Side-chain requirements of a minibinder against Xanthomonas asparaginase

The binder covers a surface of Xanthomonas asparaginase built mostly from loops, where aromatic side chains lie among charged and polar groups. It is a 63-residue design with three helices, the first and third of which face the target. All structures and binding effects described here come from computation rather than measurement.

Target sequence: MEDLLIVTTGGTIDKIYFDDKSDYQIGDPQIGQILKELGVTFRFTVIPIIRKDSLHITQEDRELIRATIQAQPARQVLITHGTDSMVETGKVLQSIADKTIVMTGALNPARFRGSDAEFNIGCAVGAVQTLPAGVYIAMNGRIWNPETVRKNVAANRFEPV

Starting binder: SRPKRMMKKVAKVLENNDKASSEDFDEAERLLEEIIEETEGDEEYRVMRSDAINHLPFVRRLQ

This is the structural model for those sequences.
């Protein structure tokens, strides 16, 4: 396994529910601390470039994600992204050659005991080190092709188109 | 606002869910259902509604 690049964009995985004057918000990226606490043996670097719910991610944001990854020497990339528009971003990233890029996120904040966050991260880490070059989504215990998956909002899961 | 107050109550339960009672989870479930209903079609609460939809199965599993 090469050094892992982790790009964070926000989403529910990083959500904080506050008790003060402001609404709930996207906090600091959680994935770095999660991996350190789990004692992973590979090196990784976290680049937090966006702090948005995926419902607020624009096409300009998706191009920023793409350009940031393209500019990095790393060949193994993990992205944390909100689930509602993860597929759209995955389609934009298809133009990147010679990298294995795995997107993941969470349906519940990583701060909630029993959240799906750690499971999804584990699946993504496994996929990123074993799959050929390409763009993938690790959600619901499956590894998806962005071109053939959708989020079923009503069923709260990813499924084939 | 009422949806915001309800979500704050839900978040308090879920952030400390290892110490929450059965009654706390029942209340959180009821509040999430009410948030989802009350915010339907309301662009101001689009993100909160999405979060509530995601949390509802999670709360039900914790019961």

Each variant is built on and compared with the current lead, initially the starting binder.

Variant 1. V47E+N54S alters helix 3, where the binder's Val47 rests against target Asp53, Leu55 and His56, and its Asn54 against target Leu107. This form is predicted to grip the target less tightly. Glu47 gains a salt bridge to target Lys15, but loses Leu55 and brings a negative charge close to Asp53, which may outweigh the gain. Ser54 trades Leu107 for hydrogen bonds to target Asn156.

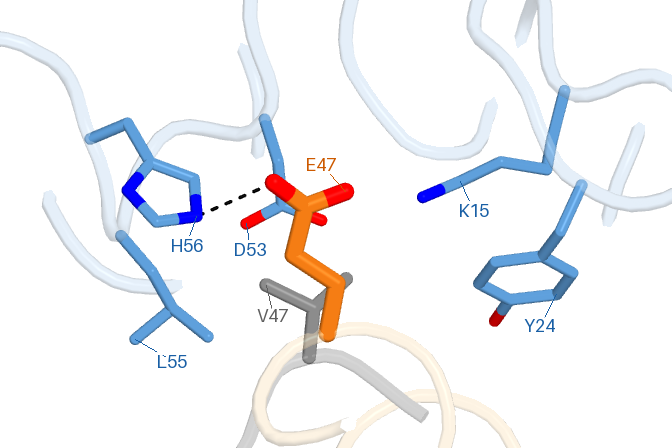
V47E beside target Lys15, Tyr24, Asp53, Leu55 and His56, with the old side chain gray, the new one orange and target residues blue. These views use one predicted model apiece and draw its polar contacts as dashes; some don't hold up in repeat predictions, and the text doesn't count them.

Variant 2. E15V replaces a helix 1 glutamate that touches target Phe112 and hydrogen-bonds to the backbone of Tyr17. The expectation is that binding is essentially unchanged, and the lead stays. Valine keeps the Phe112 contact, and a backbone hydrogen bond to target Arg113 may offset the one lost.

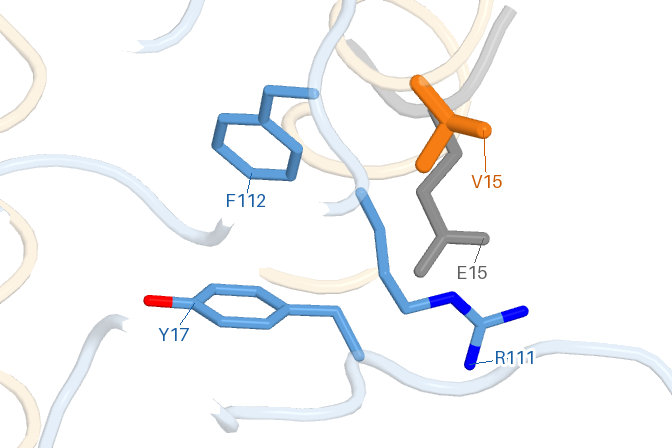
E15V with target Tyr17, Arg111 and Phe112.

Variant 3. L14Y changes a helix 1 leucine lying against target Phe112. Predicted recognition of the target is far poorer. No reliable binding arrangement emerges, so the cause is uncertain, but a rigid ring may not fit where leucine does.

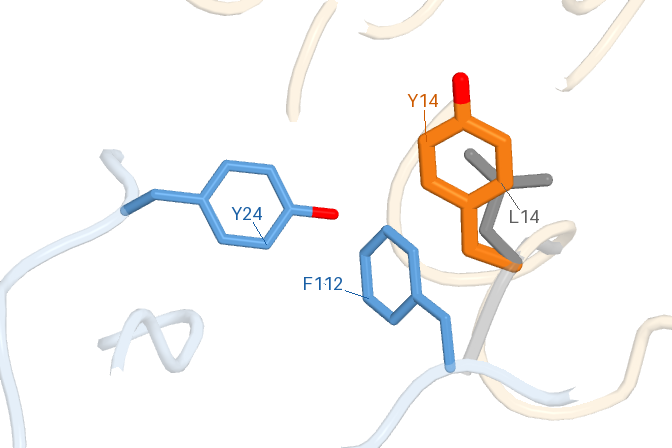
L14Y with target Tyr24 and Phe112.

Variant 4. A11G+F58Y changes the binder's Ala11, which contacts target Tyr17, and its Phe58, which contacts target Asn108, Phe112 and Gly114. The modelled grip is looser. Gly11 only grazes the target, and Tyr58 exchanges Gly114 for a hydrogen bond to the Arg113 backbone, while the binder's Asn17 loses its own bond there. Either substitution could be responsible, and glycine also tends to destabilize helices.

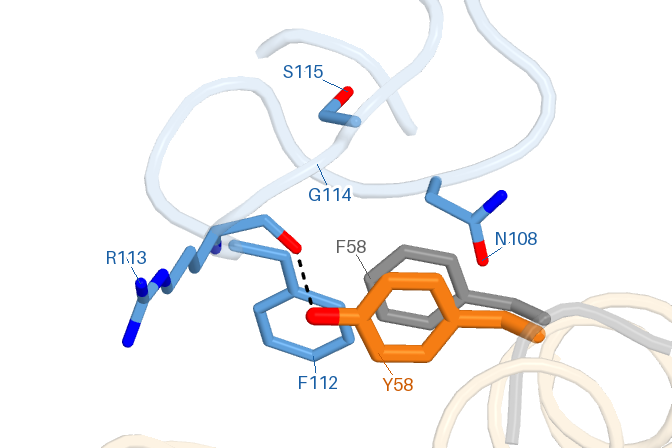
F58Y with target Asn108, Phe112, Arg113 and Gly114.

Variant 5. M6I changes a helix 1 methionine that has no persistent contact with the target. It is expected to weaken binding. Isoleucine makes no lasting contact either, and the small gains nearby do not explain the result.

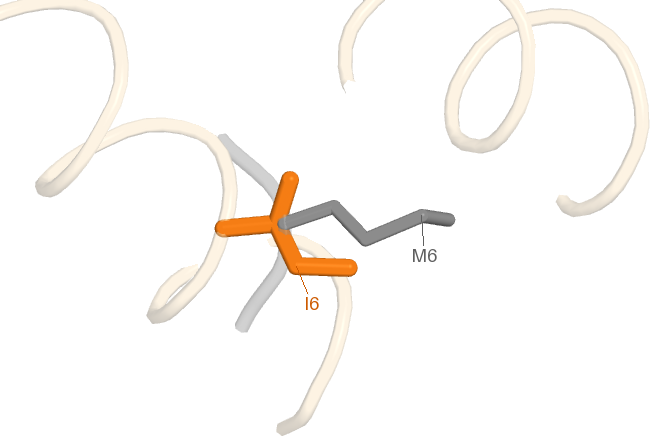
M6I, with no target residue near enough to be drawn.

Variant 6. A11R+E15R replaces the alanine on target Tyr17 and the glutamate that meets Tyr17 and Phe112. Computed recognition is poorer. Both arginines touch Tyr17, and Arg15 forms a salt bridge with target Asp19. However, position 15 leaves Phe112, and the binder loses a salt bridge to target Asp23 and some contact with Tyr24. The long side chains may disturb how helix 1 sits.

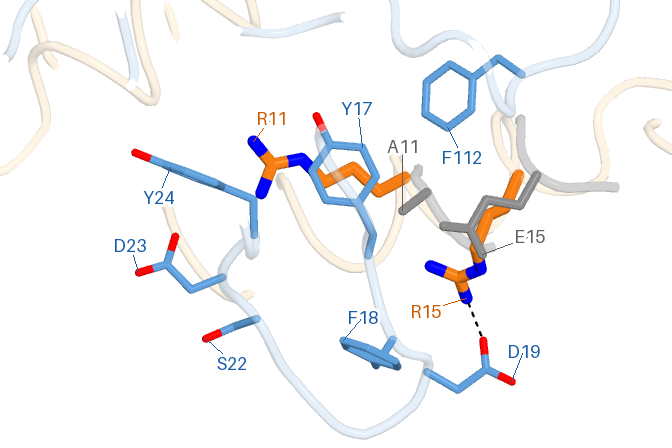
A11R+E15R with target Tyr17, Asp19, Asp23, Tyr24 and Phe112.

Variant 7. L14F+N54L changes the binder residues that touch target Phe112 and Leu107, respectively. This form is predicted to hold the target far less tightly, and it cannot be placed with confidence. The resemblance to L14Y points to the ring at position 14, although Leu54 may contribute.

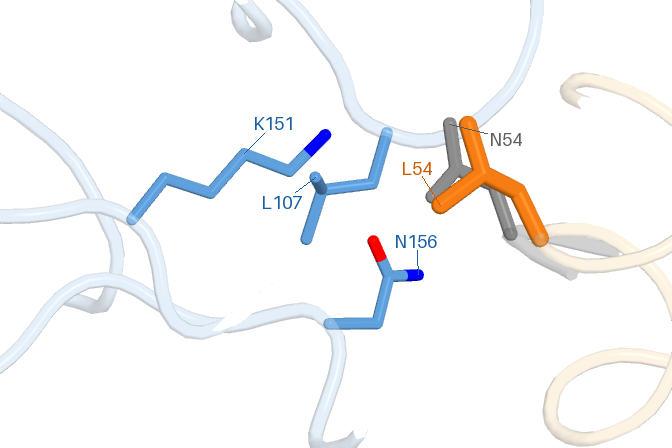
N54L with target Leu107, Lys151 and Asn156.

Variant 8. V47E alone replaces the valine against target Asp53, Leu55 and His56. The prediction is weaker binding. Glutamate again pairs with target Lys15 and hydrogen-bonds to His56, but gives up Leu55 and sits near Asp53. Lost nonpolar packing and charge repulsion are the likely costs, and they could account for variant 1 without N54S.

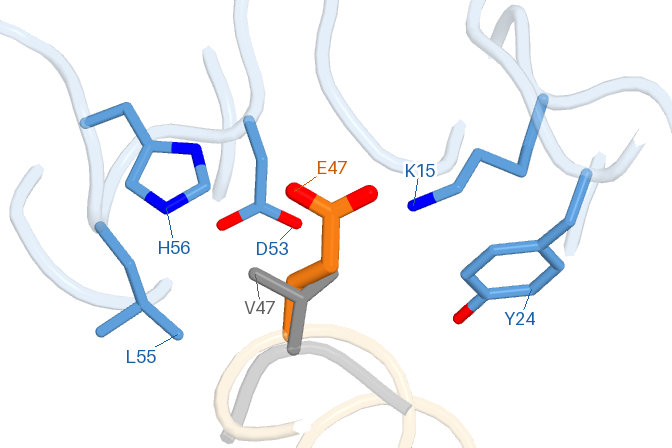
V47E with target Lys15, Asp53, Leu55 and His56.

Variant 9. A11S+L14H puts polar side chains at the helix 1 positions touching target Tyr17 and Phe112. Modelled recognition is much poorer, with no dependable structure for the complex. Ser11 cannot be assessed separately, but histidine behaves like the other rings at position 14, suggesting a need for leucine's aliphatic shape.

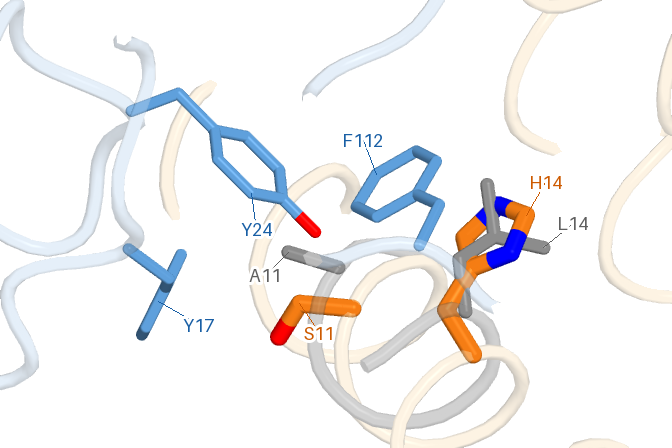
A11S+L14H with target Tyr17, Tyr24 and Phe112.

Variant 10. N54D gives a negative charge to the helix 3 residue beside target Leu107. This form is predicted to grip more tightly and becomes the current lead. Asp54 retains Leu107 and adds a salt bridge to target Lys151 and a hydrogen bond to Asn156. Because the shape hardly changes, these polar interactions probably supply the gain, despite the nearby charge of target Asp84.

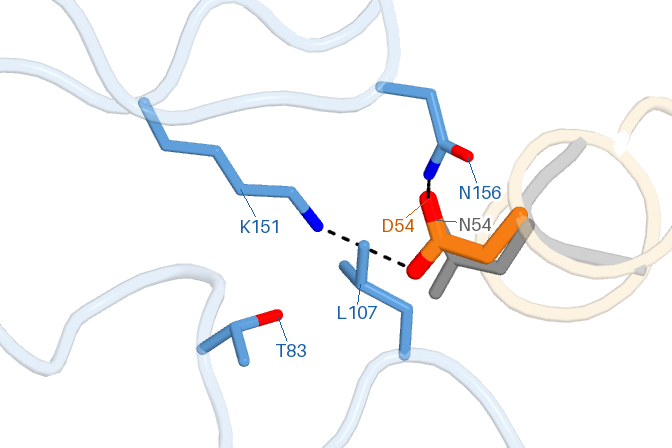
N54D with target Thr83, Leu107, Lys151 and Asn156.

Variant 11. A11F+F58I enlarges the alanine on target Tyr17 and removes the ring that lies against Asn108, Phe112 and Gly114. Binding is expected to weaken. The binder shifts, with Phe11 now on target Tyr24 and Phe112 and Ile58 on Leu107, and its Asp51 loses a hydrogen bond to target Thr12. Added bulk at one position or lost coverage at the other could drive the movement.

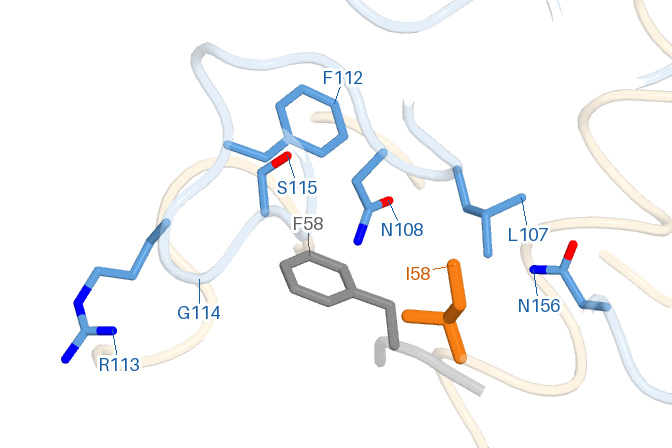
F58I with target Leu107, Asn108, Phe112 and Gly114.

Variant 12. A11V modestly enlarges the same alanine against target Tyr17. Predicted recognition is about the same, so the substitution is not kept. Valine preserves the contact, which suggests room for a small nonpolar side chain but little benefit from the extra volume.

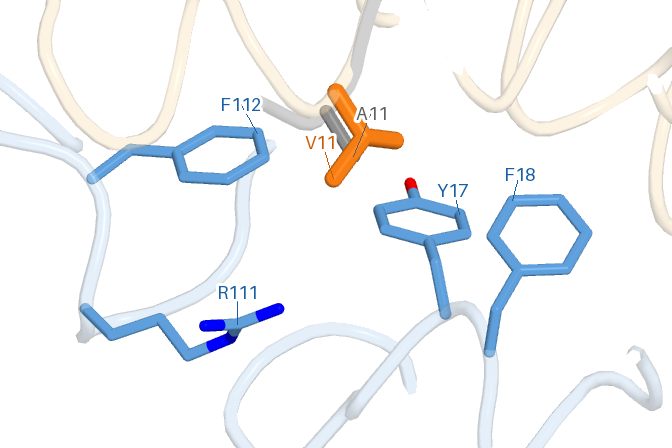
A11V with target Tyr17, Phe18, Arg111 and Phe112.

Variant 13. K8N+P57I changes the binder's Lys8, which brushes target Phe18, Asp19 and Ser22, and its Pro57, which touches target Asn156. The computed grip is looser. Asn8 hydrogen-bonds to the backbone of Phe18 and Asp19, and Ile57 also reaches target Ala155. The binder's Asp54, however, loses both Lys151 and Leu107, a plausible cause that cannot be assigned to either substitution.

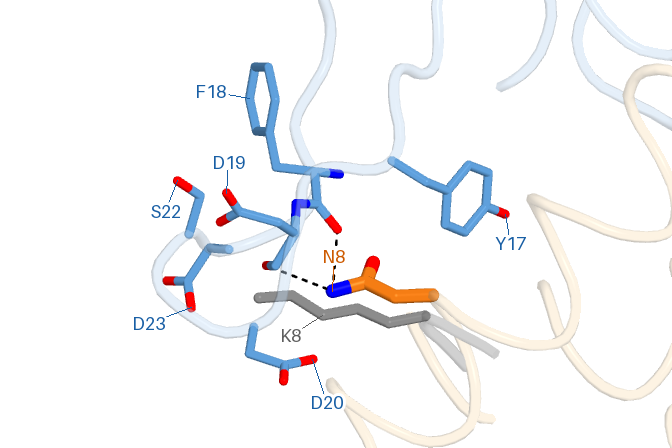
K8N with target Tyr17, Phe18, Asp19 and Ser22.

Variant 14. K8R+F58Y changes the same peripheral lysine and the phenylalanine on target Asn108, Phe112 and Gly114. The pair is predicted to weaken binding. Arg8 rests on target Phe18, and Tyr58 keeps the old contacts while bonding to the Arg113 backbone. The binder's Val47 loses target His56, but the contacts give no clear explanation. Both variants carrying F58Y fall behind, although neither isolates it.

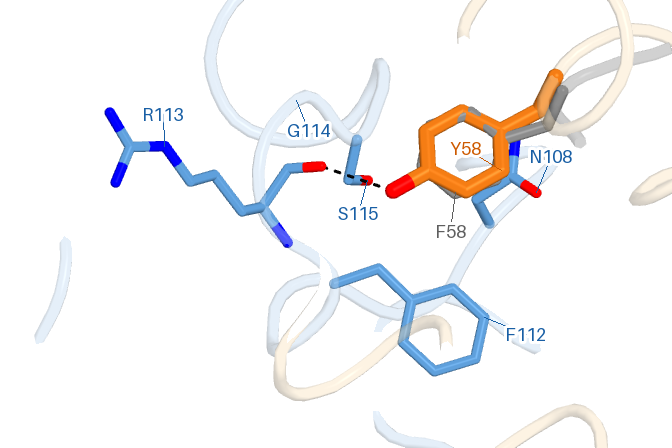
F58Y with target Asn108, Phe112, Arg113, Gly114 and Ser115.

Variant 15. E15V+F25L replaces the binder's Glu15, which in this lead touches target Phe112 and pairs with Arg111, and its Phe25, a helix 2 residue with no stable target contact. Modelled recognition is better, and this becomes the current lead. Val15 keeps Phe112 and makes a backbone hydrogen bond to Arg113, while the binder's His55 gains one to the backbone of target Leu107. Leu25 stays off the interface. Since E15V was neutral in the starting binder, the gain may involve internal packing by Leu25 or the presence of Asp54.

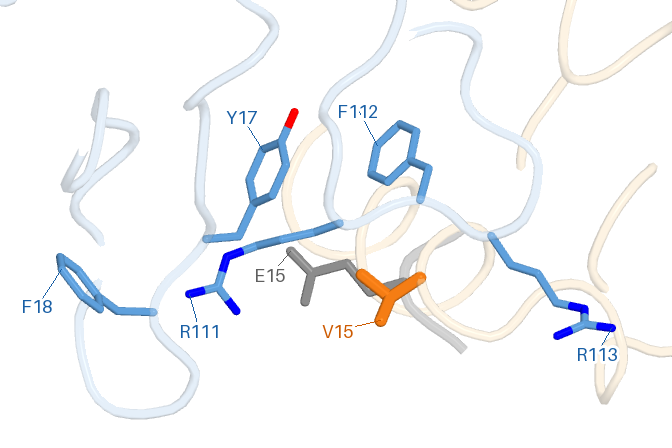
E15V with target Phe18, Arg111, Phe112 and Arg113.

Variant 16. D51Y+D54P replaces both aspartates in the middle of helix 3. Asp51 bonds to target Thr12, Tyr24 and Lys15, and Asp54 to target Lys151 and Asn156. This form is predicted to grip far less tightly and has no well-defined placement. It removes both salt bridges, adds a bulky ring and introduces a proline that may distort the helix, any of which could be responsible.

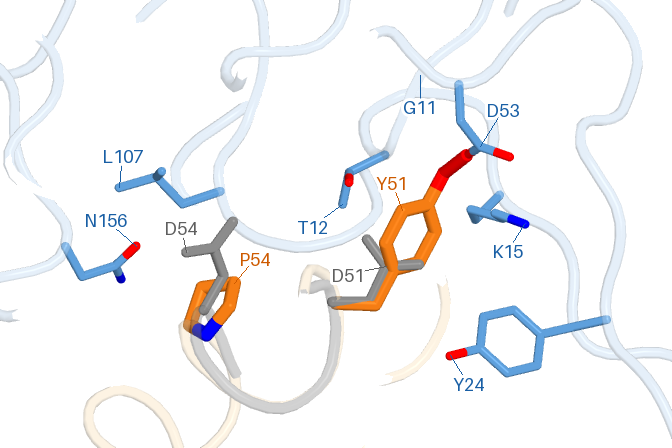
D51Y+D54P with target Thr12, Lys15, Tyr24, Leu107 and Asn156.

Variant 17. E38K+M48L changes the binder's Glu38, a helix 2 residue away from the interface, and its Met48, which lies against target Tyr24. The pair is expected to strengthen binding and becomes the current lead. Leu48 keeps Tyr24, the binder's Val47 now reaches it too, and its Asp51 gains contact with target Tyr17. Leucine may seat helix 3 more closely, although an indirect effect of Lys38, which makes no lasting contact, is not excluded.

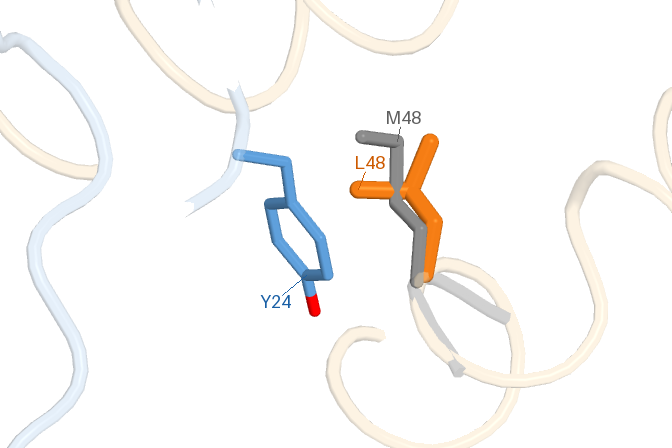
M48L with target Tyr24.

Variant 18. D24E lengthens a helix 2 aspartate that does not engage the target. Computed recognition is intact but no better, so the lead stays. Glutamate also remains clear of the interface and keeps the same charge, consistent with a neutral result.

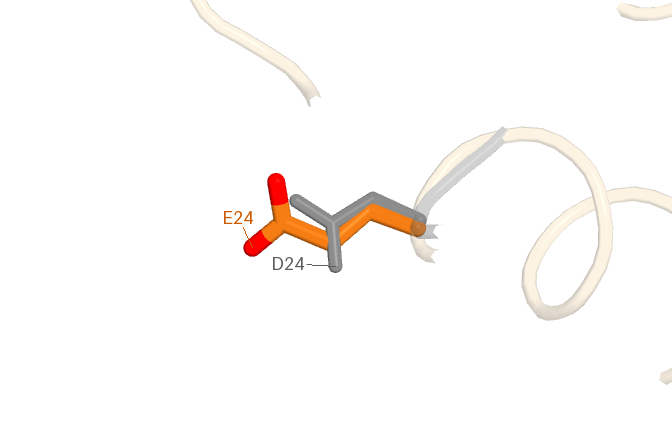
D24E, with no target residue close enough to be shown.

The best design overall is variant 17, which carries E15V+F25L+E38K+M48L+N54D. It is predicted to bind far better than the starting binder, and its interface is modelled with confidence.

Final binder: SRPKRMMKKVAKVLVNNDKASSEDLDEAERLLEEIIEKTEGDEEYRVLRSDAIDHLPFVRRLQ

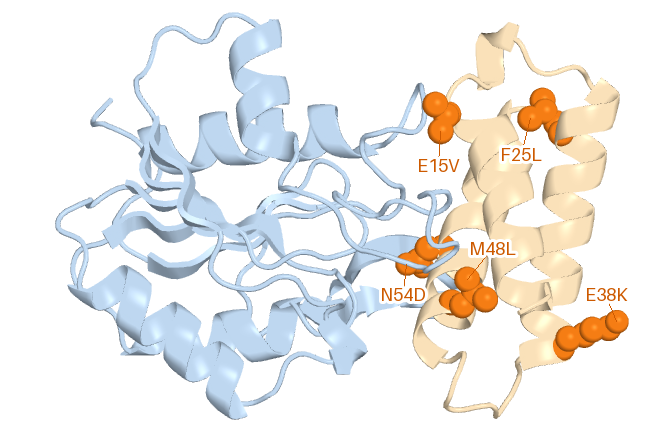
The final complex, with the target pale blue, the binder pale orange and side chains that differ from the start as orange spheres.

On helix 1, the predictions favor compact nonpolar side chains against target Tyr17, Phe18 and Phe112: alanine or valine at binder position 11, leucine at 14, and valine at 15, where glutamate is also tolerated. On helix 3, they favor Val47 and Leu48 around target Tyr24, Asp51 facing target Lys15 and Thr12, and Asp54 facing target Lys151 and Asn156. The binder's Phe58 is best retained against target Asn108, Phe112 and Gly114, and its His55, though never varied, is a central contact with target Tyr17 and Asn108.

The predictions argue against rings at binder position 14, glutamate at 47, isoleucine at 6 and the joint replacement of Asp51 and Asp54. Variants with glycine or large residues at 11, or with changes at 8, 57 or 58, also fare worse, though always in combination. A new salt bridge or hydrogen bond appears most useful on this surface when the existing packing is preserved.